The target is a histidine triad (HIT) protein from Actinomycetes, and the binder is a 78-residue minibinder.

Target sequence: MHHHEPADYHCPFCHLTPDREPDVVYRDERVFALICPQWWPRNAGHLLIVPLAHHENLYDLPTADGHAVFDATRTLARAMRTAYDCAGVSTRQHNEPAGDQHVWHFHQHLFPRYPGDDLYATPPQPDRLPADRRHAYAERLRAALTA

Starting binder: VKELEKELAKVEKENSKTRKEIQKVEDKVSELYKENGPEPSEEHKKLYAELEKLDAEMFQQIEIINALRKQIAKEKAA

Modelled complex:
Amino acid sequence: MHHHEPADYHCPFCHLTPDREPDVVYRDERVFALICPQWWPRNAGHLLIVPLAHHENLYDLPTADGHAVFDATRTLARAMRTAYDCAGVSTRQHNEPAGDQHVWHFHQHLFPRYPGDDLYATPPQPDRLPADRRHAYAERLRAALTA
Amino acid sequence: VKELEKELAKVEKENSKTRKEIQKVEDKVSELYKENGPEPSEEHKKLYAELEKLDAEMFQQIEIINALRKQIAKEKAA
Repeated sequence: MHHHEPADYHCPFCHLTPDREPDVVYRDERVFALICPQWWPRNAGHLLIVPLAHHENLYDLPTADGHAVFDATRTLARAMRTAYDCAGVSTRQHNEPAGDQHVWHFHQHLFPRYPGDDLYATPPQPDRLPADRRHAYAERLRAALTA
Repeated sequence: VKELEKELAKVEKENSKTRKEIQKVEDKVSELYKENGPEPSEEHKKLYAELEKLDAEMFQQIEIINALRKQIAKEKAA
């Protein structure tokens, strides 16, 4: 009763090929993570951490996938601190329209945070983060993950 | 260690300045979208090219900062 996905939903995450996407910075057997093309003015380069399997929301997410998302979040948060020299990180996860979910595949946001960035009171930019900027952020994160 | 810490402070100050420039350019991008809607303009594209250059400066400075922090930690542990 907590499903909002349309019958013929074309899931943007399921139609990605993570091994071929320049934005992808992390992949294991259960999850992948990529630079989000949606961006906030002071928090560019934030990540989406996405289970490979299609589950609409938190309530449907299998325990093993939840563990994998959390483990990846910890690893990526440490890499983000190194790669971006940010002052902290925040996570956000949205469920159902009232919870601000707009893509019907569970995903967790991981934001670099800076003093005074006002993330929670700032709307996202209407344009996509340009590909060259996303790739530069992705390269820094990949370097931090292999260091 | 004291010389490395002075160099670190210098690069951190340079990085802070670079980040403030990035913020000013990002604010200009936001103002263009408020005025013209979401359609990119030639001015908008020029601002993105400027951001690419500033991002490169920022990440280079961060790389130096990380290397200096690693060296300082190593010397303090010795």

The site spans helical target residues, including Thr82, Tyr84, Arg133, Tyr137 and Arg140, and loops carrying Pro41, Arg42, Asp85, Tyr114 and a proline-rich stretch from Pro123 to Pro130. The binder faced it with two helices. All structures and binding effects here are computed, not measured, and may be mistaken. Each mutant was compared with its parent, the best design up to then.

## Mutant 1

Q23M+F59I was strongly disfavored by the calculation. In the parent, Gln23 on helix 1 lay against the target's Arg42, and Phe59 on helix 2 against its Tyr84, Tyr137 and Arg140. The mutant could not be docked reliably. Isoleucine may cover that patch less well than a flat ring, though the edits were not separated.

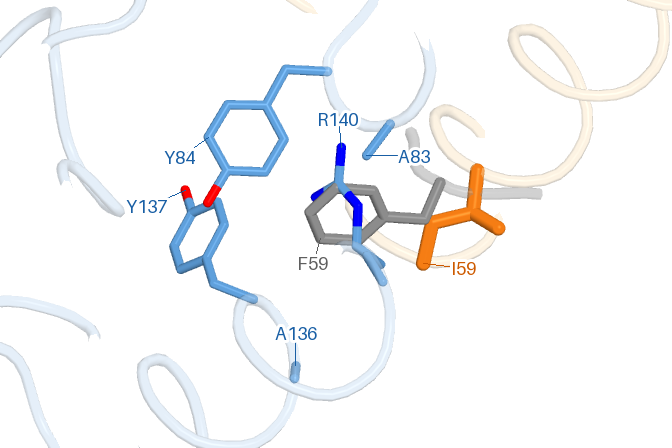
F59I near Tyr84, Tyr137 and Arg140, with the old side chain gray, the new one orange and target residues blue. Here and below, any dashes link polar atoms that lie close in one sampled model; some don't hold up in repeat predictions, and the text doesn't count them.

## Mutant 2

R19E+E26D+L51I was predicted to be very harmful, and its position on the target was uncertain. The binder's Arg19 had hydrogen-bonded to the target's Tyr114 and Tyr84 backbone, donor roles that glutamate cannot fill. Glu26 had formed a salt bridge with the target's Arg133, and Leu51 had leaned on that arginine, so several contacts were at risk together.

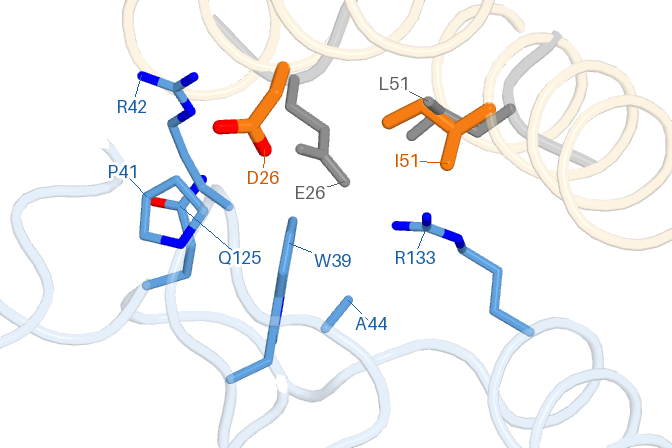
E26D+L51I overlaid on the parent's pose, near the target's Trp39 and Arg133.

## Mutant 3

The calculation heavily disfavored R19Y+H44N. The new tyrosine rested on the target's Tyr114 and hydrogen-bonded to its Arg42 backbone, replacing the arginine's bonds, and the binder shifted. Position 44 on helix 2 made no lasting contact in either form, which suggests that position 19 mattered more.

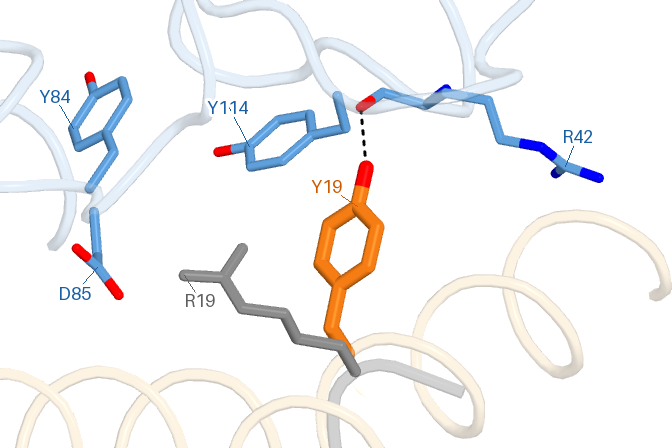
R19Y with the target's Arg42, Tyr84 and Tyr114.

## Mutant 4

R19E+R69Y was predicted to do severe harm and gave no dependable complex. Besides Arg19's hydrogen bonds, it removed the salt bridge from Arg69 on helix 2 to the target's Asp85. Losing positive charge and adding an acid near that aspartate was plausibly a poor match.

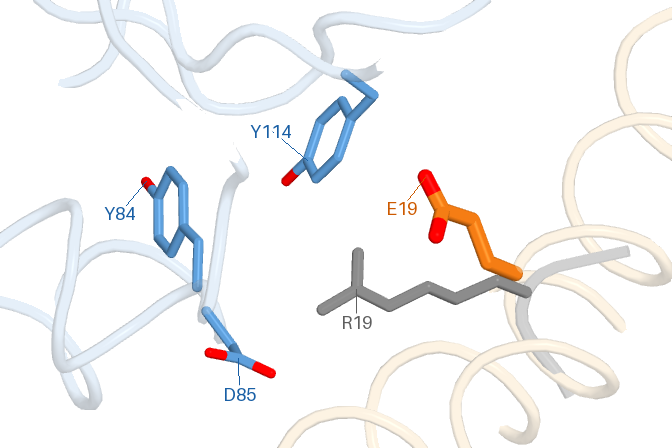
R19E overlaid on the parent's pose, near the target's Tyr84, Asp85 and Tyr114.

## Mutant 5

Y48T+I65H, both on helix 2, was disfavored. Threonine kept the contact with the target's Pro130 but lost the tyrosine's hydrogen bond to Asp127, probably for lack of reach. Binder position 65 only grazed the target's Asp85 before and after.

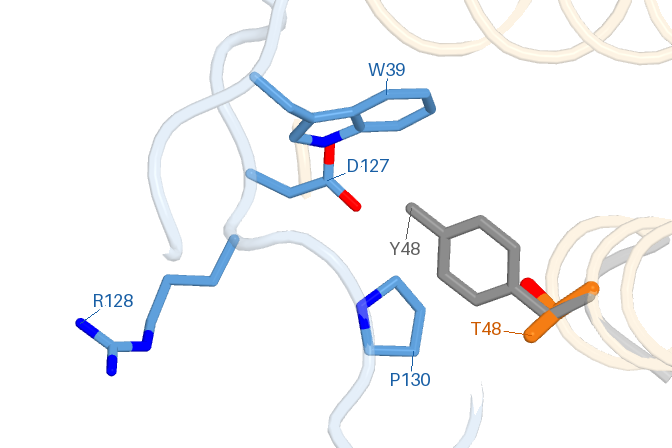
Y48T with the target's Asp127 and Pro130.

## Mutant 6

R19L+E52K was strongly disfavored, with no reliable placement. Glu52 on helix 2 had sat near the target's Asp132, so lysine might have relieved a repulsion. However, the target's Arg133 is also close, and leucine could not keep Arg19's hydrogen bonds.

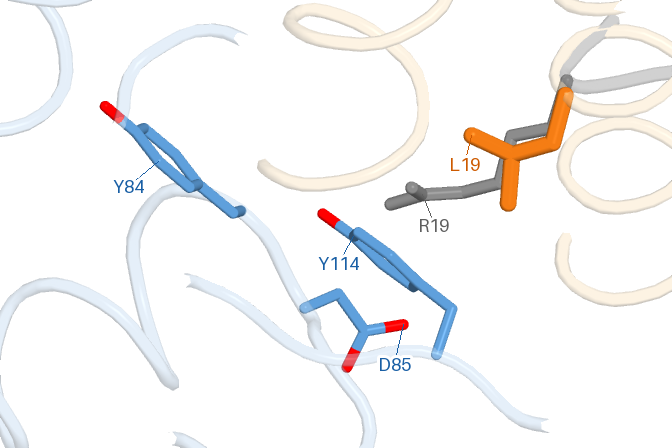
R19L overlaid on the parent's pose, near the target's Tyr84 and Tyr114.

## Mutant 7

R19N+D55E was predicted to be very harmful. On helix 2, Glu55 kept the aspartate's salt bridge to the target's Arg133 and added packing and a hydrogen bond with Tyr137. The binder also gained contacts with the target's Pro41 and Trp39. The short Asn19 lost steady contact altogether, which may have outweighed these gains.

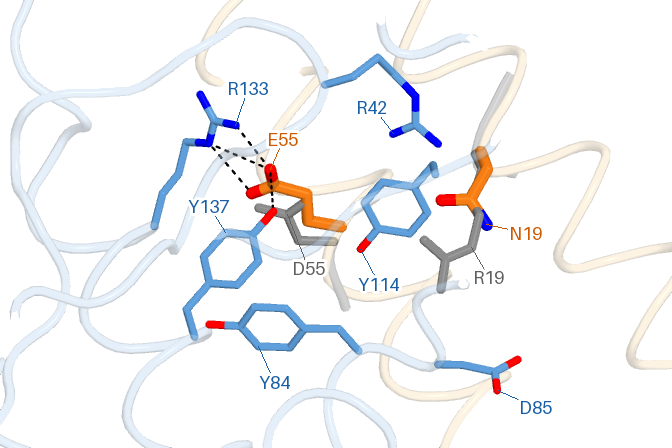
R19N+D55E with the target's Tyr84, Tyr114, Arg133 and Tyr137.

## Mutant 8

The calculation strongly disfavored E52R+F59Y and could not settle on a binding mode. Arginine replaced the acid near the target's Asp132, while tyrosine added a hydroxyl to the ring lying among its Tyr84, Tyr137 and Arg140. Repulsion from the target's Arg133 or a poorly accommodated hydroxyl could be responsible.

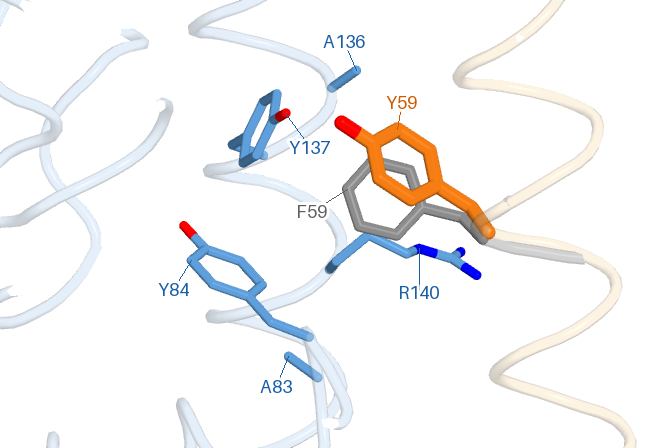
F59Y overlaid on the parent's pose, near the target's Tyr84, Tyr137 and Arg140.

## Mutant 9

F59Y+E63Y was predicted to do great harm, again without a trustworthy complex. It combined the extra hydroxyl at binder position 59 with removal of Glu63, the salt-bridge partner of the target's Arg140, one helical turn away. Both mutants carrying Tyr59 fared badly, but neither isolated it.

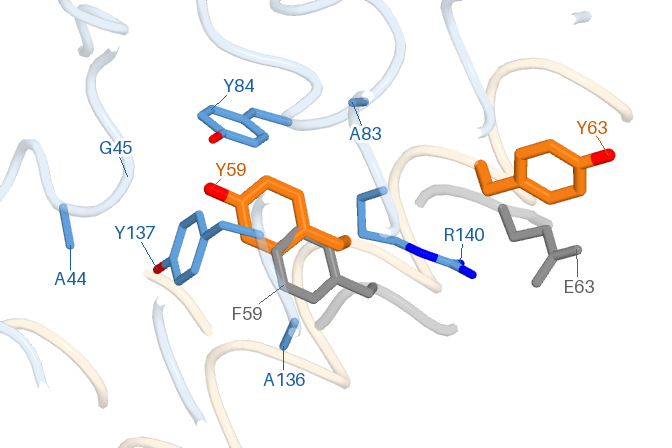
F59Y+E63Y overlaid on the parent's pose, near the target's Tyr84, Tyr137 and Arg140.

## Mutant 10

Q23N+E63D was favored by the calculation and became the parent. Each edit shortened a side chain while preserving its chemistry: Asn23 still lay against the target's Arg42, and Asp63 still paired with its Arg140. The binder's Asp55 gained a hydrogen bond to the target's Tyr137, while Phe59 lost contact with Tyr84. Shorter side chains may have let the helices seat better.

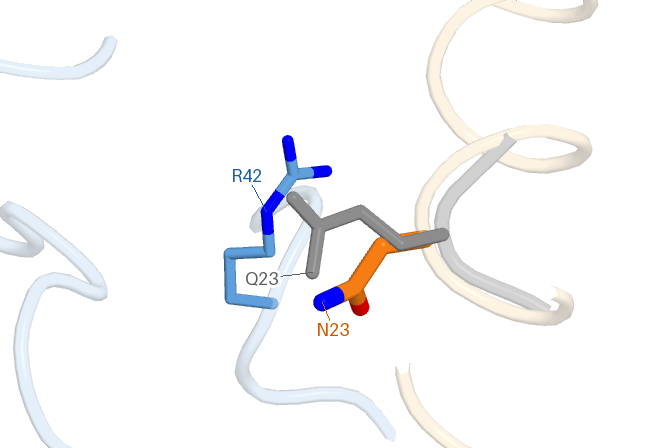
Q23N with the target's Arg42.

## Mutant 11

R19L+I22H was predicted to be harmless, with no real gain, and was not kept. Leu19 gave up the arginine's hydrogen bonds and only brushed the target's Tyr114. His22 on helix 1 hydrogen-bonded to the target's Arg133, which isoleucine had hardly reached, and the binder's Glu52 also came against Arg133. These gains may have offset the loss, and Arg19 was evidently replaceable in this setting.

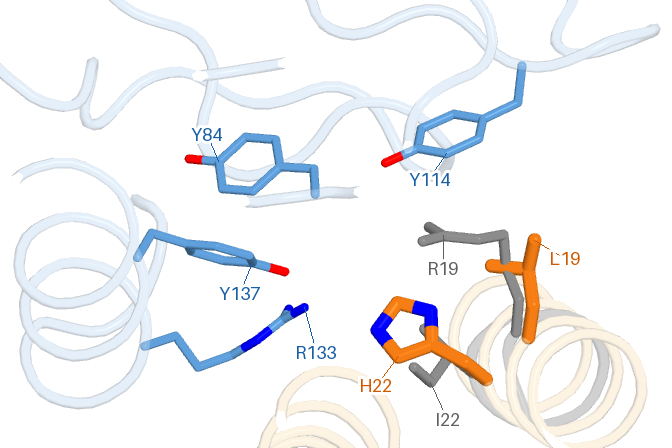
R19L+I22H with the target's Tyr84, Tyr114 and Arg133.

## Mutant 12

V25A+S30M, on helix 1, was predicted to be helpful and was carried forward. Serine had hydrogen-bonded to the target's Gln125, whereas methionine lay across Gln125 and Pro41, its flexible nonpolar chain suiting the proline ring. The binder's Glu26 traded contact with Trp39 for a hydrogen bond to Gln125, and Tyr48 lost its bond to the target's Asp127. Position 25 had no steady contact, making Met30 the likelier contributor.

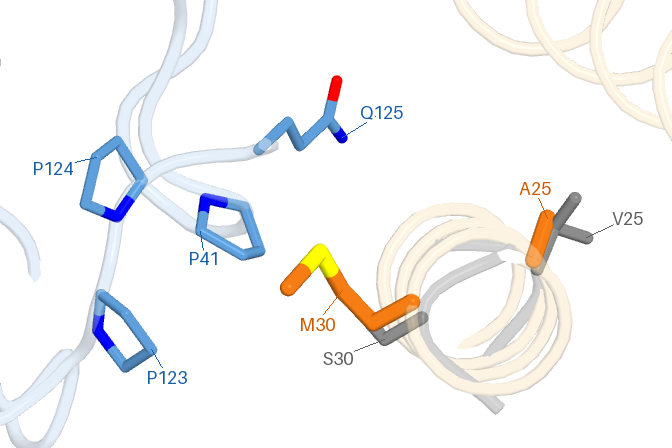
V25A+S30M with the target's Pro41, Pro124 and Gln125.

## Mutant 13

The calculation disfavored D27S+Y48F. Serine on helix 1 gave up Asp27's salt bridge to the target's Arg42, a plausible cost. Phe48 stayed on the target's Pro130 and exchanged Leu129 for Trp39. Other gains, including a hydrogen bond from the binder's Tyr33 to Asp127, came with the loss of Glu26's bond to the target's Gln125.

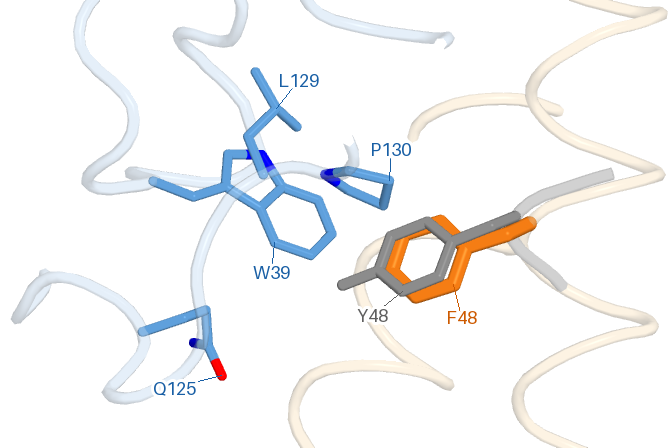
Y48F with the target's Trp39, Leu129 and Pro130.

## Mutant 14

R19F+E26D+M30V was predicted to be harmless but no better, so the parent stayed. Phe19 replaced a hydrogen bond to the target's Tyr84 backbone with packing against Tyr114. Asp26 kept the salt bridge to the target's Arg133 but lost the bond to Gln125. Both Asp26 and Val30 left the target's Pro41 for Trp39, which the binder's Val29 also met. The new packing apparently balanced the losses.

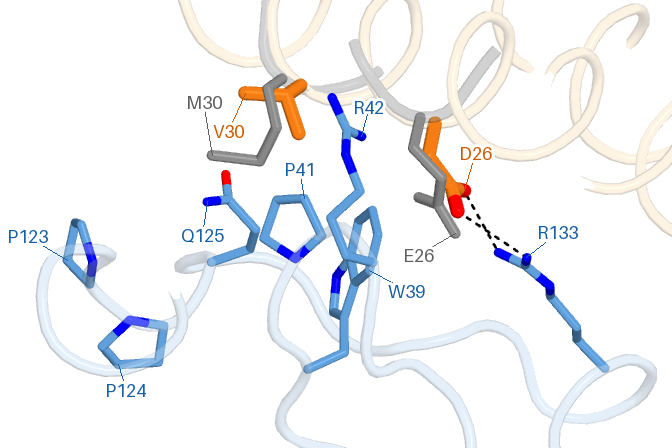
E26D+M30V with the target's Trp39, Pro41, Gln125 and Arg133.

## Mutant 15

V29A+H44K+K74E was favored and became the new parent. Lys44 formed a salt bridge with the target's Asp127, where histidine had made no lasting contact. Ala29, like valine, only skimmed the target's Gln125, and position 74 stayed out of contact. The binder's Met30 reached Pro124, while Glu26 lost its bond to Gln125. The new charge pair is the most direct explanation, though it was not tested alone.

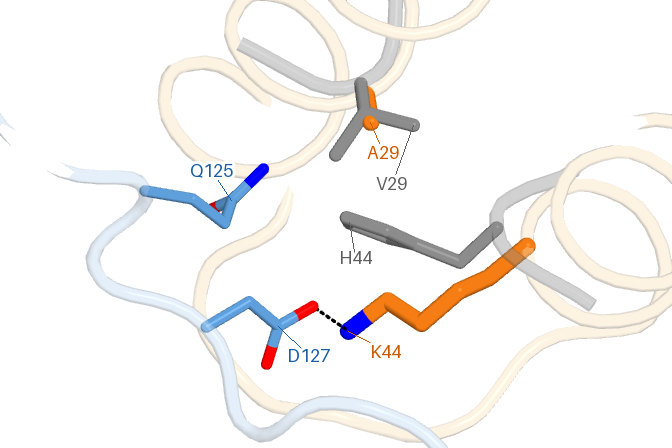
V29A+H44K with the target's Gln125 and Asp127.

## Mutant 16

Y33V+F59L was predicted to be harmful. Val33, on helix 1, kept the tyrosine's contacts with the target's Pro126 and Asp127 and added Gln125. Leu59 held the target's Arg140, adding a backbone hydrogen bond, but lost Tyr84 and Tyr137. The binder's Glu52 and Asp55 also lost packing, although Tyr48 gained contacts. Thinner coverage of the target's tyrosines probably contributed.

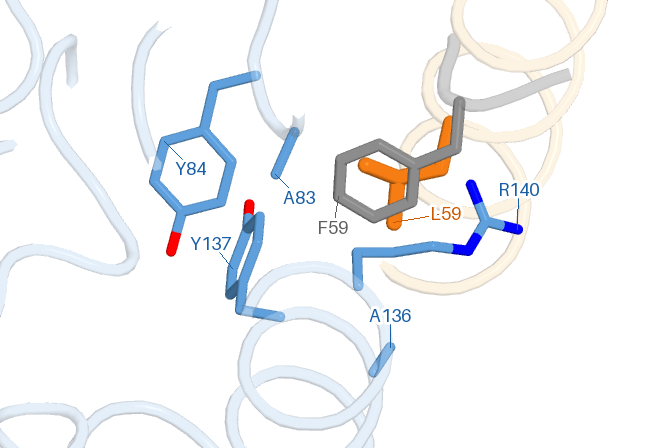
F59L with the target's Tyr84, Tyr137 and Arg140.

## Mutant 17

R19M+I22D+R69Y was heavily disfavored, and the complex could not be modelled with confidence. An aspartate near the target's Arg133 might have been attractive, but the mutant removed both Arg19's hydrogen bonds and Arg69's salt bridge to the target's Asp85. As in mutant 4, losing both arginines may have left this end poorly anchored.

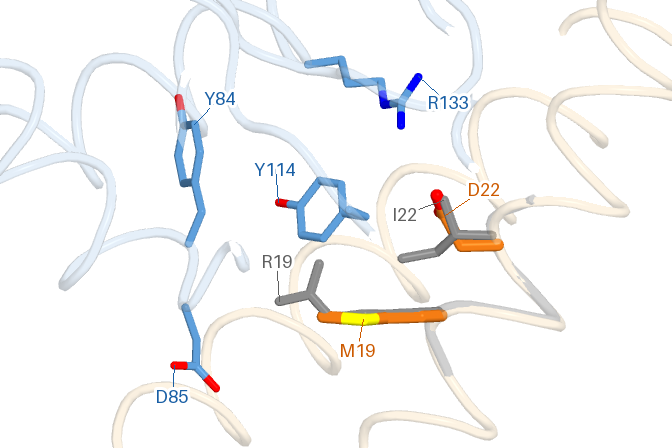
R19M+I22D overlaid on the parent's pose, near the target's Tyr84, Tyr114 and Arg133.

## Mutant 18

Y33K+D55A was predicted to be very harmful. Lys33 lost the ring's contact with the target's Pro126 and scarcely met Asp127, despite the opposite charge. Ala55 still touched the target's Tyr137 but could neither hydrogen-bond to it nor pair with Arg133. Either loss could account for the result.

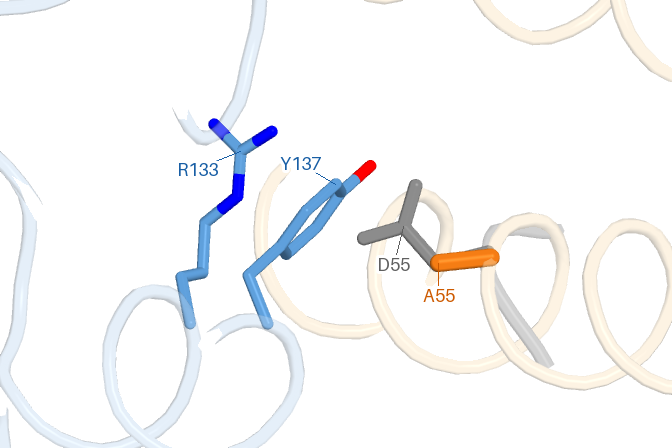
D55A with the target's Arg133 and Tyr137.

## What the target wants

The best design was mutant 15, carrying Q23N+V25A+V29A+S30M+H44K+E63D+K74E. The calculation favored it strongly over the start and modelled its interface with confidence.

Final binder: VKELEKELAKVEKENSKTRKEINKAEDKAMELYKENGPEPSEEKKKLYAELEKLDAEMFQQIDIINALRKQIAEEKAA

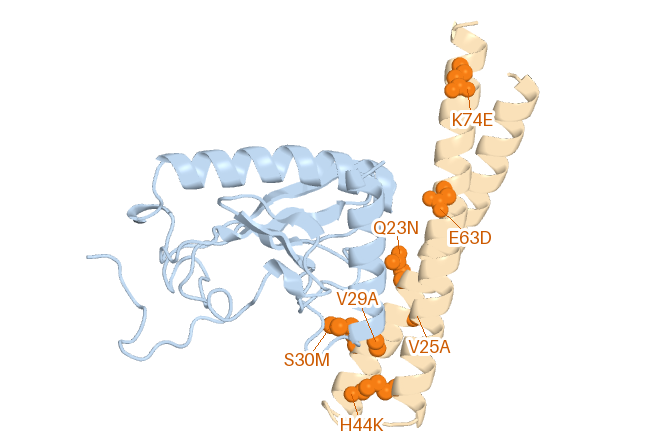
The final complex, with the target pale blue, the binder pale orange and side chains that differ from the start as orange spheres.

The predictions favor matching the target's charges. Binder acids at 26 and 55 meet Arg133, Asp27 meets Arg42 and Asp63 meets Arg140, while the binder's Lys44 and Arg69 pair with Asp127 and Asp85. Asp55 also hydrogen-bonds to the target's Tyr137.

They also favor broad nonpolar contacts: binder Phe59 against Tyr84, Tyr137 and Arg140, Ile62 against Tyr84, and Leu51 along Arg133. Met30, Tyr33 and Tyr48 cover the target's loop prolines. The binder's Asn23, Asn66 and Arg19 add hydrogen bonds at Arg42, Thr82 and Tyr84, respectively. Leucine or phenylalanine at 19 broke even only alongside other new contacts.

The predictions argue against replacing Phe59, Tyr33 or Tyr48, removing the charges at 27, 55, 63 or 69, or putting an acid at 19. Basic residues at 52 also appeared only in disfavored mutants, despite the target's nearby Asp132. Because every mutant combined edits, these single-position preferences remain inferences.